# Side-chain swaps in a nanobody against a phytanoyl-CoA dioxygenase family protein

The target was a phytanoyl-CoA dioxygenase family protein from the FCB group.

Target sequence: MSNEDPSRFPELGYCLFRDGLSPAALEPYSTYVDEALAEGRPLGEMHAFVASWRSLCCHPKILRALEASLGTPELILFFSSAFVKQPHDAKRVDWHQDNTYWPAISGTDVVTVWVALDEVDEENSCMNVVPRSHAGYRELEMIPVEEEKGAMLGRRVEVTAEMSSSAVPMILKAGEFSIHDSHLVHGSAPNHSSRRRGGYTIRYGNALTTKVDLALHKYGDHEALPVYYVRGEGTGLHDGYVDVRALSGEW

Starting nanobody, numbered sequentially rather than by an antibody scheme: EVQLLESGGGLVQPGGSLRLSCAASGFEFDIFAMSWVRQAPGKGPEWVSGIDGMGFNMYYADSVQGRFTISRDNSKNTLYLQMNSLRAEDTAVYYCARVPWLFVAFGRKVDGFDSRGQGTLVTVSS

The predicted pose of the binder on its target:
């Protein structure tokens, strides 16, 4: 299928990967998420705060998929978070582009890997994408949502009828993953089903073209969020990056 | 112009509950992390809780974990703090604060926020 061919990623703005993490490889991460939710612990930036999650972000299947999609081995990692919608969760994420929320990150080939922690489909609020909507890397205007009840963002990208009719559901088995461009328009409906919908988002960039404003990570005595160099020959290694390429050998 | 207006404070008995609100205007609310900071009489400011821009990740000071719940409604540009099981040591002026980008996930400290409101007084007394 063309949306499973990483050579089509520059054109389509997304790609699905069916050769994902095994159930055994996924289990410790699913268990971590279950425990965190039960205890009310946050699921943000685990790549920076939890060594096992940082190692997951360096998984060879993920890094090879990124290289094939972006055409570069030179990869950095700068954000991650698990996004979980419980059964019968009325909240929705309206049409948006990820770049809107990342003022410190610019340039080309900024992408999100979405790892399915649970099987996701249209019944349990899978992500929907508008293919090719990343073209030109333009930041699209956000407008207030018409329906306030359930809106997570409060604003949305205004999509045309053609864009809406072309939207594709990102259907994944647990352990499979997708990649989408930071400028690709996407969103998700409420989870009206009896099945949990969990995904781990990991934000990567092409170390040669992505620009990170490291000064935006430091205000007062707050600790800056590291930028990790996860794959490459050293060409894109910046003095401000943390080299963690060895973690891919742990798989 | 950034404006933050806190409300919902008052006098409450120990063990009681209050819900604070913060109306925000003058900026793109949903792209900023937000926090609650409190200042007890004669003490410096203390970070209480933080929430990222989309409202997926929430963080709490150890002193309030399990008793307080931060939330936001980005369609109404409003930040909330639900305070349960209140104690005398929770007595303080509570401030709504806008946090500079990207740092709510890291820290509990408040010296990285760039705007705050005038505050709302919470008094926990029998």
């Amino acid at each position: 299928m063309s949306n499973e061919d990483p050579s089509r990623f520059p054109e389509l703005g997304y790609c699905l990967f069916r050769d994902g993490l095994s159930p055994a490889a996924l289990e410790p991460y699913s268990t971590y998420v279950d425990e965190a939710l039960a205890e009310g612990r946050p699921l943000g930036e685990m790549h920076a705060f939890v060594a096992s999650w940082r190692s997951l972000c360096c998984h060879p299947k993920i890094l090879r998929a990124l290289e094939a999609s972006l055409g570069t081995p030179e990869l950095i990692l700068f954000f991650s978070s698990a996004f979980v919608k419980q059964p019968h969760d009325a909240k929705r994420v309206d049409w948006h582009q990820d770049n809107t929320y990342w003022p410190a990150i610019s340039g080309t080939d900024v992408v999100t890997v979405w790892v399915a922690l649970d099987e996701v489909d249209e019944e349990n609020s899978c992500m929907n994408v508008v293919p090719r909507s990343h073209a030109g890397y333009r930041e699209l205007e956000m407008i207030p949502v018409e329906e306030e009840k359930g809106a997570m963002l409060g604003r949305r990208v205004e999509v045309t009828a053609e864009m809406s009719s072309s939207a594709v559901p990102m259907i994944l088995k647990a352990g499979e993953f997708s990649i989408h461009d930071s400028h690709l328009v996407h969103g998700s409906a409420p989870n009206h089903s009896s099945r949990r919908r969990g995904g781990y988002t990991i934000r990567y960039g092409n170390a040669l073209t992505t620009k990170v404003d490291l000064a935006l990570h430091k205000y007062g005595d707050h600790e800056a969020l590291p930028v990790y160099y996860v794959r490459g020959e050293g060409t894109g290694l910046h003095d401000g990056y943390v080299d963690v390429r060895a973690l891919s050998g742990e798989w | 112009e950034v404006q933050l207006l806190e409300s919902g404070g008052g006098l409450v008995q120990p063990g009681g509950s209050l819900r604070l609100s913060c109306a925000a205007s003058g900026f793109e609310f949903d792209i900023f992390a937000m926090s609650w900071v409190r200042q007890a009489p004669g003490k410096g400011p203390e970070w209480v809780s933080g929430i990222d821009g989309m409202g997926f990740n929430m963080y709490y000071a150890d002193s309030v974990q399990g008793r307080f719940t931060i939330s936001r409604d980005n369609s109404k540009n409003t930040l909330y703090l639900q305070m349960n099981s209140l104690r005398a040591e929770d007595t303080a002026v509570y401030y709504c604060a806008r946090v500079p980008w990207l740092f709510v996930a890291f820290g509990r400290k408040v010296d990285g926020f760039d705007s705050r409101g005038q505050g709302t007084l919470v008094t926990v007394s029998s």

All structures were predicted, and every judgement of binding was computed from them rather than measured.

## 1. W101M and F103N

Two swaps replaced aromatic residues in the binder's CDR3, where W101 had rested on target P103 and F103 on target H217. The variant's predicted engagement with the target faded, leaving the start as the incumbent. No reliable bound arrangement emerged. Losing two broad rings probably cost packing surface, although neither swap was tested alone.

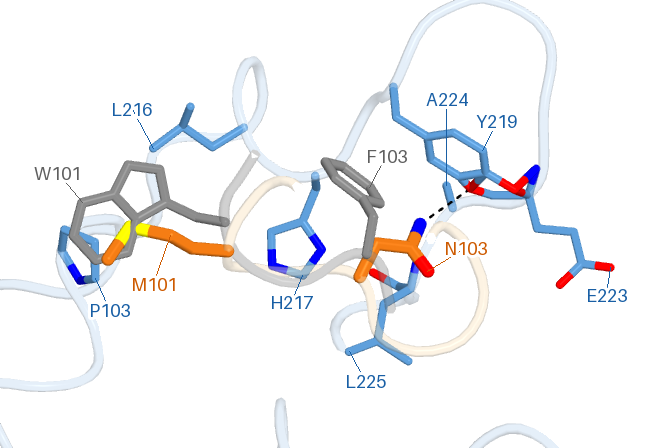
W101M and F103N (old side chains gray, new orange) near target P103, H217 and Y219 (blue). In every panel, a dashed line is a polar contact in that particular model; some don't hold up in repeat predictions, and the text doesn't count them.

## 2. N57V

In CDR2, N57V replaced an asparagine that hydrogen-bonded to target S81 and the backbone of target L43 and G44. With this swap, the binder ranked below the incumbent in predicted binding. Its placement became uncertain, plausibly because valine's side chain can neither donate nor accept a hydrogen bond and would leave those polar groups unpartnered.

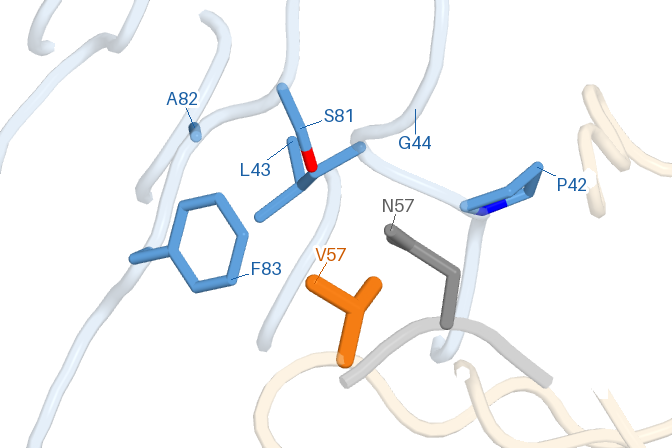
N57V beside target L43, G44 and S81.

## 3. D30K

D30K reversed the charge of a CDR1 residue that formed a salt bridge with target R155. Grafting it onto the incumbent loosened the modelled grip on the target. The lysine's contacts could not be established, but it would be expected to turn an attraction to the arginine into a repulsion.

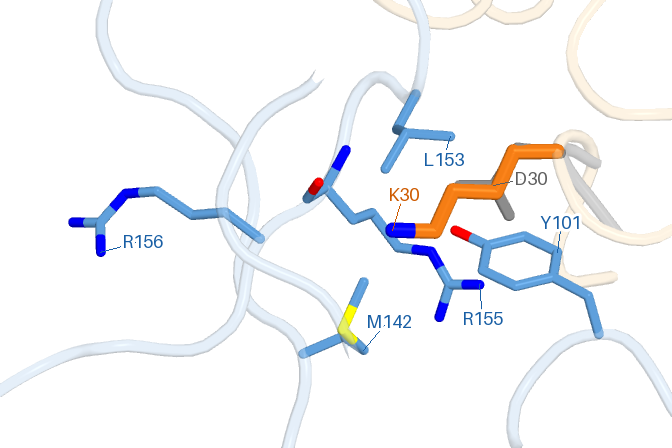
D30K laid onto the incumbent's pose, near target Y101 and R155.

## 4. F56L and P100L

F56L and P100L put leucines into CDR2 and CDR3. Binder F56 had lain against target F83 and M152, and binder P100 against target Y219. Predicted engagement intensified greatly, and the design carrying both swaps became the incumbent.

Binder L56 kept both partners, whereas L100 only grazed target L216. Leucine may have fitted the hydrophobic CDR2 site more comfortably than a rigid ring, or removing proline may have freed the CDR3 backbone to settle differently. The gain could not be assigned to either swap alone.

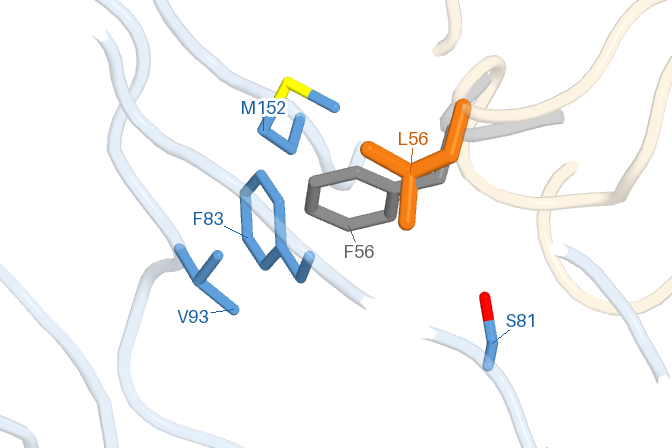
F56L among target F83, V93 and M152.

## 5. V99T and L102R

V99T and L102R both altered CDR3, where V99 touched target Y219 and L102 now had no consistent partner. With this pair, the binder ranked far below the incumbent in predicted binding and could not be placed reliably. A long, charged arginine may have been hard to accommodate in this largely nonpolar stretch of loop, but its effect was inseparable from the threonine's.

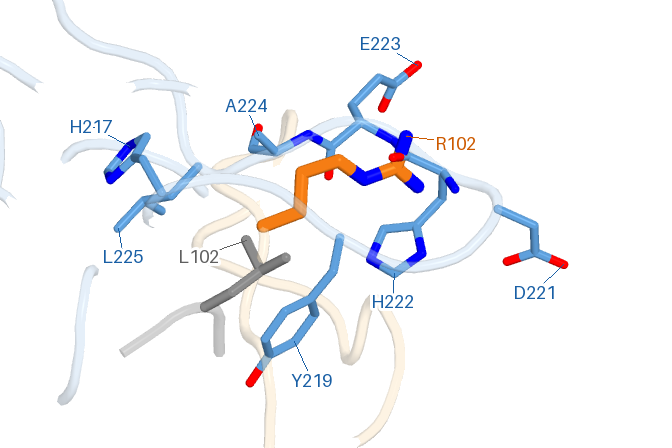
L102R laid onto the incumbent's pose, near target H217, Y219 and D221.

## 6. L102T

L102T alone put a small, polar side chain at the same binder position, where leucine lacked a lasting target contact. The swap greatly loosened the predicted grip, and no dependable complex emerged. Lost contacts did not explain this. Threonine branches close to the backbone and may have disturbed the shape of this particular version of CDR3.

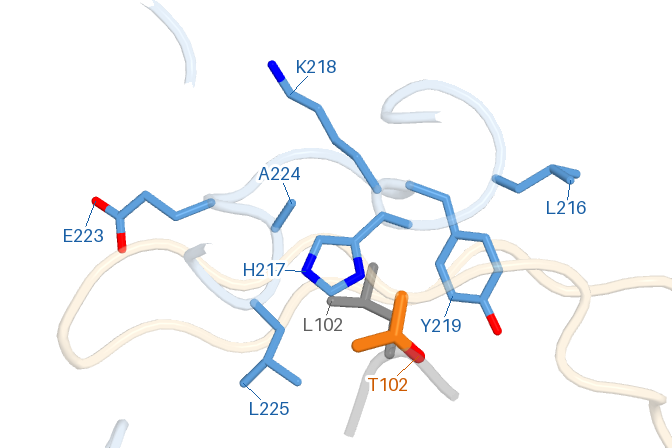
L102T laid onto the incumbent's pose, near target L216, H217 and Y219.

## 7. Y59L

Y59L removed a CDR2 tyrosine that leaned on target P42. The variant's computed engagement faded sharply, and its position on the target was unresolved. Aromatic faces stack well against proline rings, and a shorter, branched leucine probably could not reproduce that fit despite being hydrophobic.

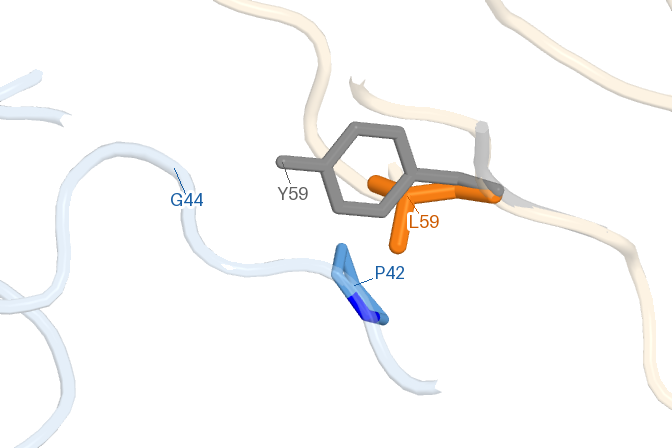
Y59L laid onto the incumbent's pose, beside target P42 and G44.

## 8. M58H and L102M

M58H changed a CDR2 methionine that brushed target P42, while L102M changed the CDR3 leucine that had no regular partner. Together they put the binder far below the incumbent in predicted binding. No trustworthy arrangement was obtained, and such slight original contacts explained neither the size of the loss nor which swap caused it.

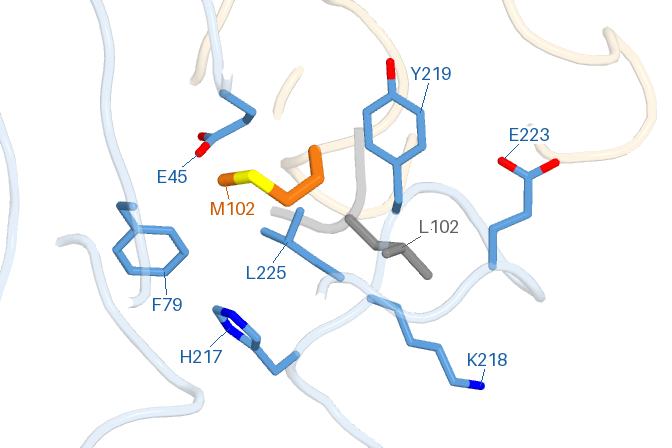
L102M near target F79, H217 and Y219.

## 9. I31V and L56D

I31V shortened a CDR1 residue nestled against target T100, Y101 and P103, and L56D introduced a charge where binder L56 met target F83 and M152. Grafting both onto the incumbent severely weakened its modelled hold, leaving the new contacts undefined. Burying a carboxylate against nonpolar side chains was a likely cost, since it would have to shed water without gaining a countercharge. The smaller valine may also have lost packing.

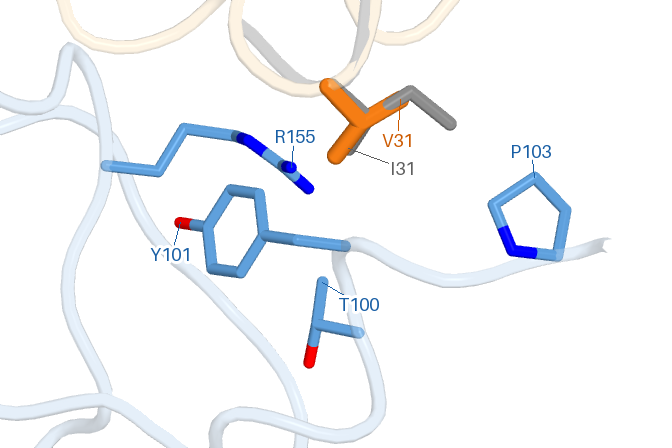
I31V laid onto the incumbent's pose, beside target T100, Y101 and P103.

## 10. M58R

M58R placed arginine where the binder's methionine had made glancing contact with target P42. Predicted engagement fell steeply, and the binder had no well-defined placement. The contacts offered little explanation. Both replacements tried here were more polar than methionine, which may have helped support CDR2 itself, although only this design isolated the position.

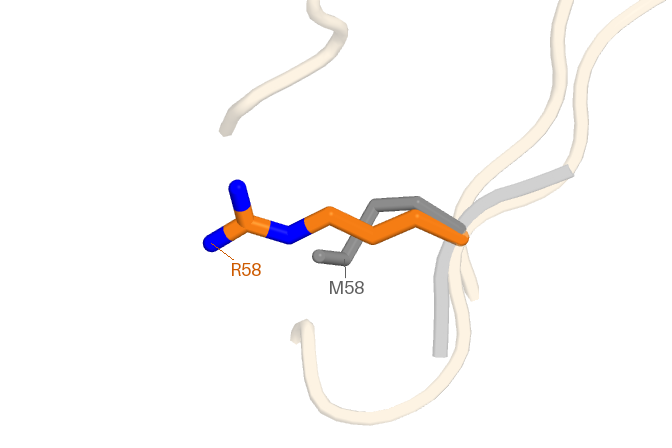
M58R laid onto the incumbent's pose, with no target residue close enough to be drawn.

## 11. R108K

R108K preserved the positive charge of a CDR3 residue with no persistent target contact. With lysine, the binder was predicted to rank far below the incumbent, which remained design 4. The complex was too uncertain to reveal a cause. Arginine's broader hydrogen-bonding group might have helped organize the loop in a way that charge alone could not.

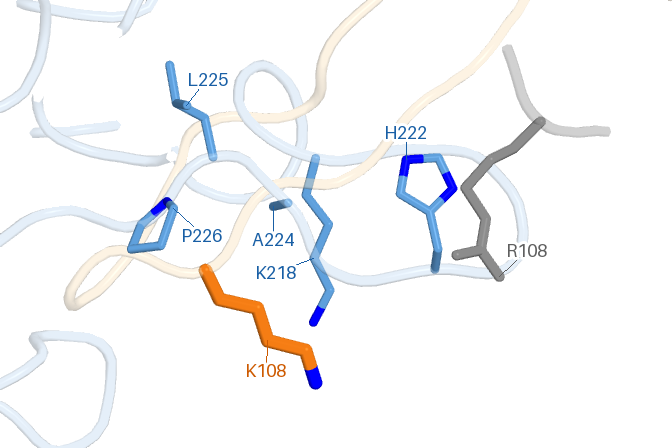
R108K laid onto the incumbent's pose, near target K218, H222 and L225.

## 12. G107P

G107P exchanged a flexible CDR3 glycine, which had no stable partner on the target, for proline. Grafting it onto the incumbent improved the predicted grip, and the swap was carried forward.

The proline found no stable partner either, but contacts appeared elsewhere. Binder D30 hydrogen-bonded to the backbone of target R155, binder F103 met target Y101, and binder V104 met target E45. Proline restricts backbone rotation, so it probably acted indirectly, favoring a loop shape that presented other side chains well.

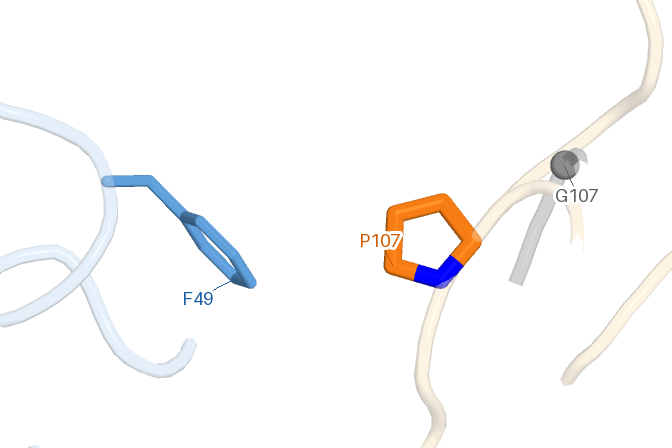
G107P near target F49.

## 13. V99S and L102T

V99S and L102T introduced hydroxyl groups into CDR3. In the incumbent, V99 only skimmed target Y219, while L102 now rested on target P103. The variant's predicted engagement intensified, making it the new incumbent.

Binder S99 had no consistent target contact, and T102 retained the contact with target P103, so these contacts did not explain the gain. L102T had fared very poorly in design 6, which suggested that its effect depended on the surrounding loop. Binder P107, S99 or both may have made threonine acceptable, without threonine necessarily supplying the improvement.

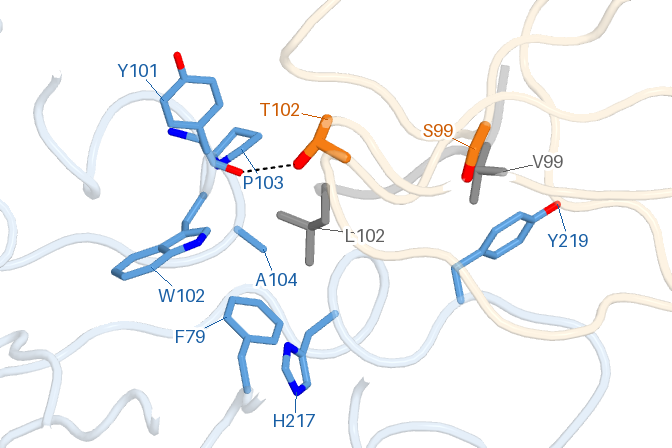
V99S and L102T near target F79, P103 and Y219.

## 14. L56Q and N57Q

L56Q and N57Q placed adjacent glutamines in CDR2. Binder L56 had contacted target F83 and M152, while N57 lay against target P42 and L43 and retained its original hydrogen bonds. With both swaps, the binder ranked below the incumbent in predicted binding, and neither was kept.

Binder Q56 touched the same partners as leucine. Q57 lay against target P42, L43 and G44 and still bonded to S81 and the L43 backbone, but traded the backbone bond to G44 for one to A82. Binder F106 also gained contact with target Y219. Plentiful contacts were thus not enough, perhaps because a polar amide suited the hydrophobic patch poorly or the longer residue at 57 fitted with strain.

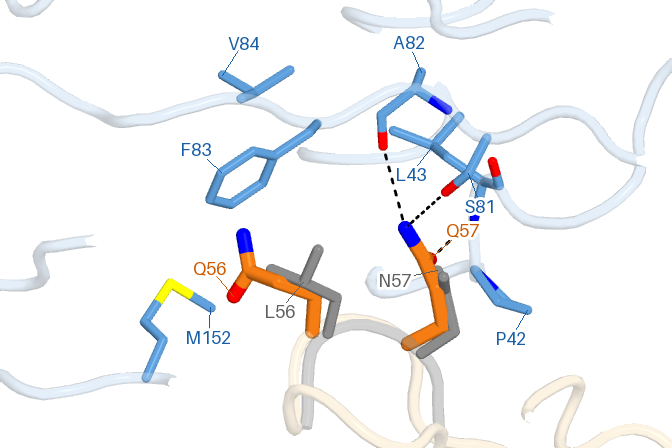
L56Q and N57Q among target L43, S81, A82, F83 and M152.

## 15. D30Q and M54W

D30Q neutralized a CDR1 aspartate that touched target Y101, bonded to the backbone of target G154 and formed the salt bridge with R155. M54W enlarged a CDR2 residue surrounded by target F83, V93, M152 and L153. Grafting the pair onto the incumbent greatly loosened its predicted grip, and both were dropped. No credible placement remained. Loss of the charge pair, crowding by the bulky tryptophan, or both could have been responsible.

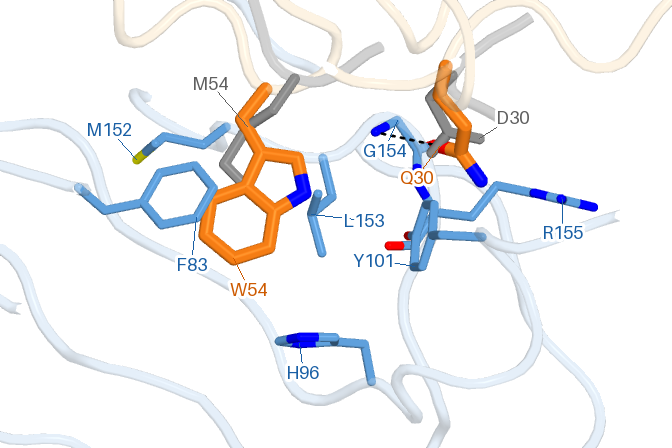
D30Q and M54W near target F83, Y101, M152 and R155.

## The best design and what the predictions favored

Design 13 was the best overall, with predicted binding far above that of the start. It carried F56L, V99S, P100L, L102T and G107P.

Final sequence: EVQLLESGGGLVQPGGSLRLSCAASGFEFDIFAMSWVRQAPGKGPEWVSGIDGMGLNMYYADSVQGRFTISRDNSKNTLYLQMNSLRAEDTAVYYCARSLWTFVAFPRKVDGFDSRGQGTLVTVSS

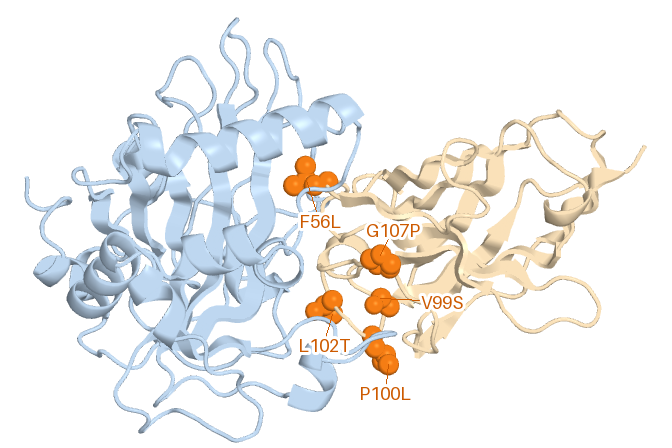
The final complex, with the target pale blue, the binder pale orange and side chains differing from the start as orange spheres.

In CDR1 and CDR2, the predictions favored an acidic binder residue at 30 facing target R155, a short amide at 57 bonding to target L43, G44 and S81, and an aromatic ring at 59 against target P42. Single swaps supported each preference. Paired swaps pointed less directly to medium-sized hydrophobic residues, with binder M54 and L56 against target F83 and M152, and binder I31 against target Y101.

In CDR3, they favored proline at 107 and, in its presence, serine at 99 together with threonine at 102. This loop presented mainly nonpolar surface: binder L100 to target Y219, W101 to target F79, L216, H217 and L225, F103 to target Y101, and F106 to target F49.

The predictions argued against reversing the charge at binder position 30 or removing hydrogen bonding at 57 and, more tentatively, against bulk at 54, polarity at 56 or losing the rings at 101 and 103. They also favored retaining binder M58 and R108, whose replacement was costly even when they made little contact with the target.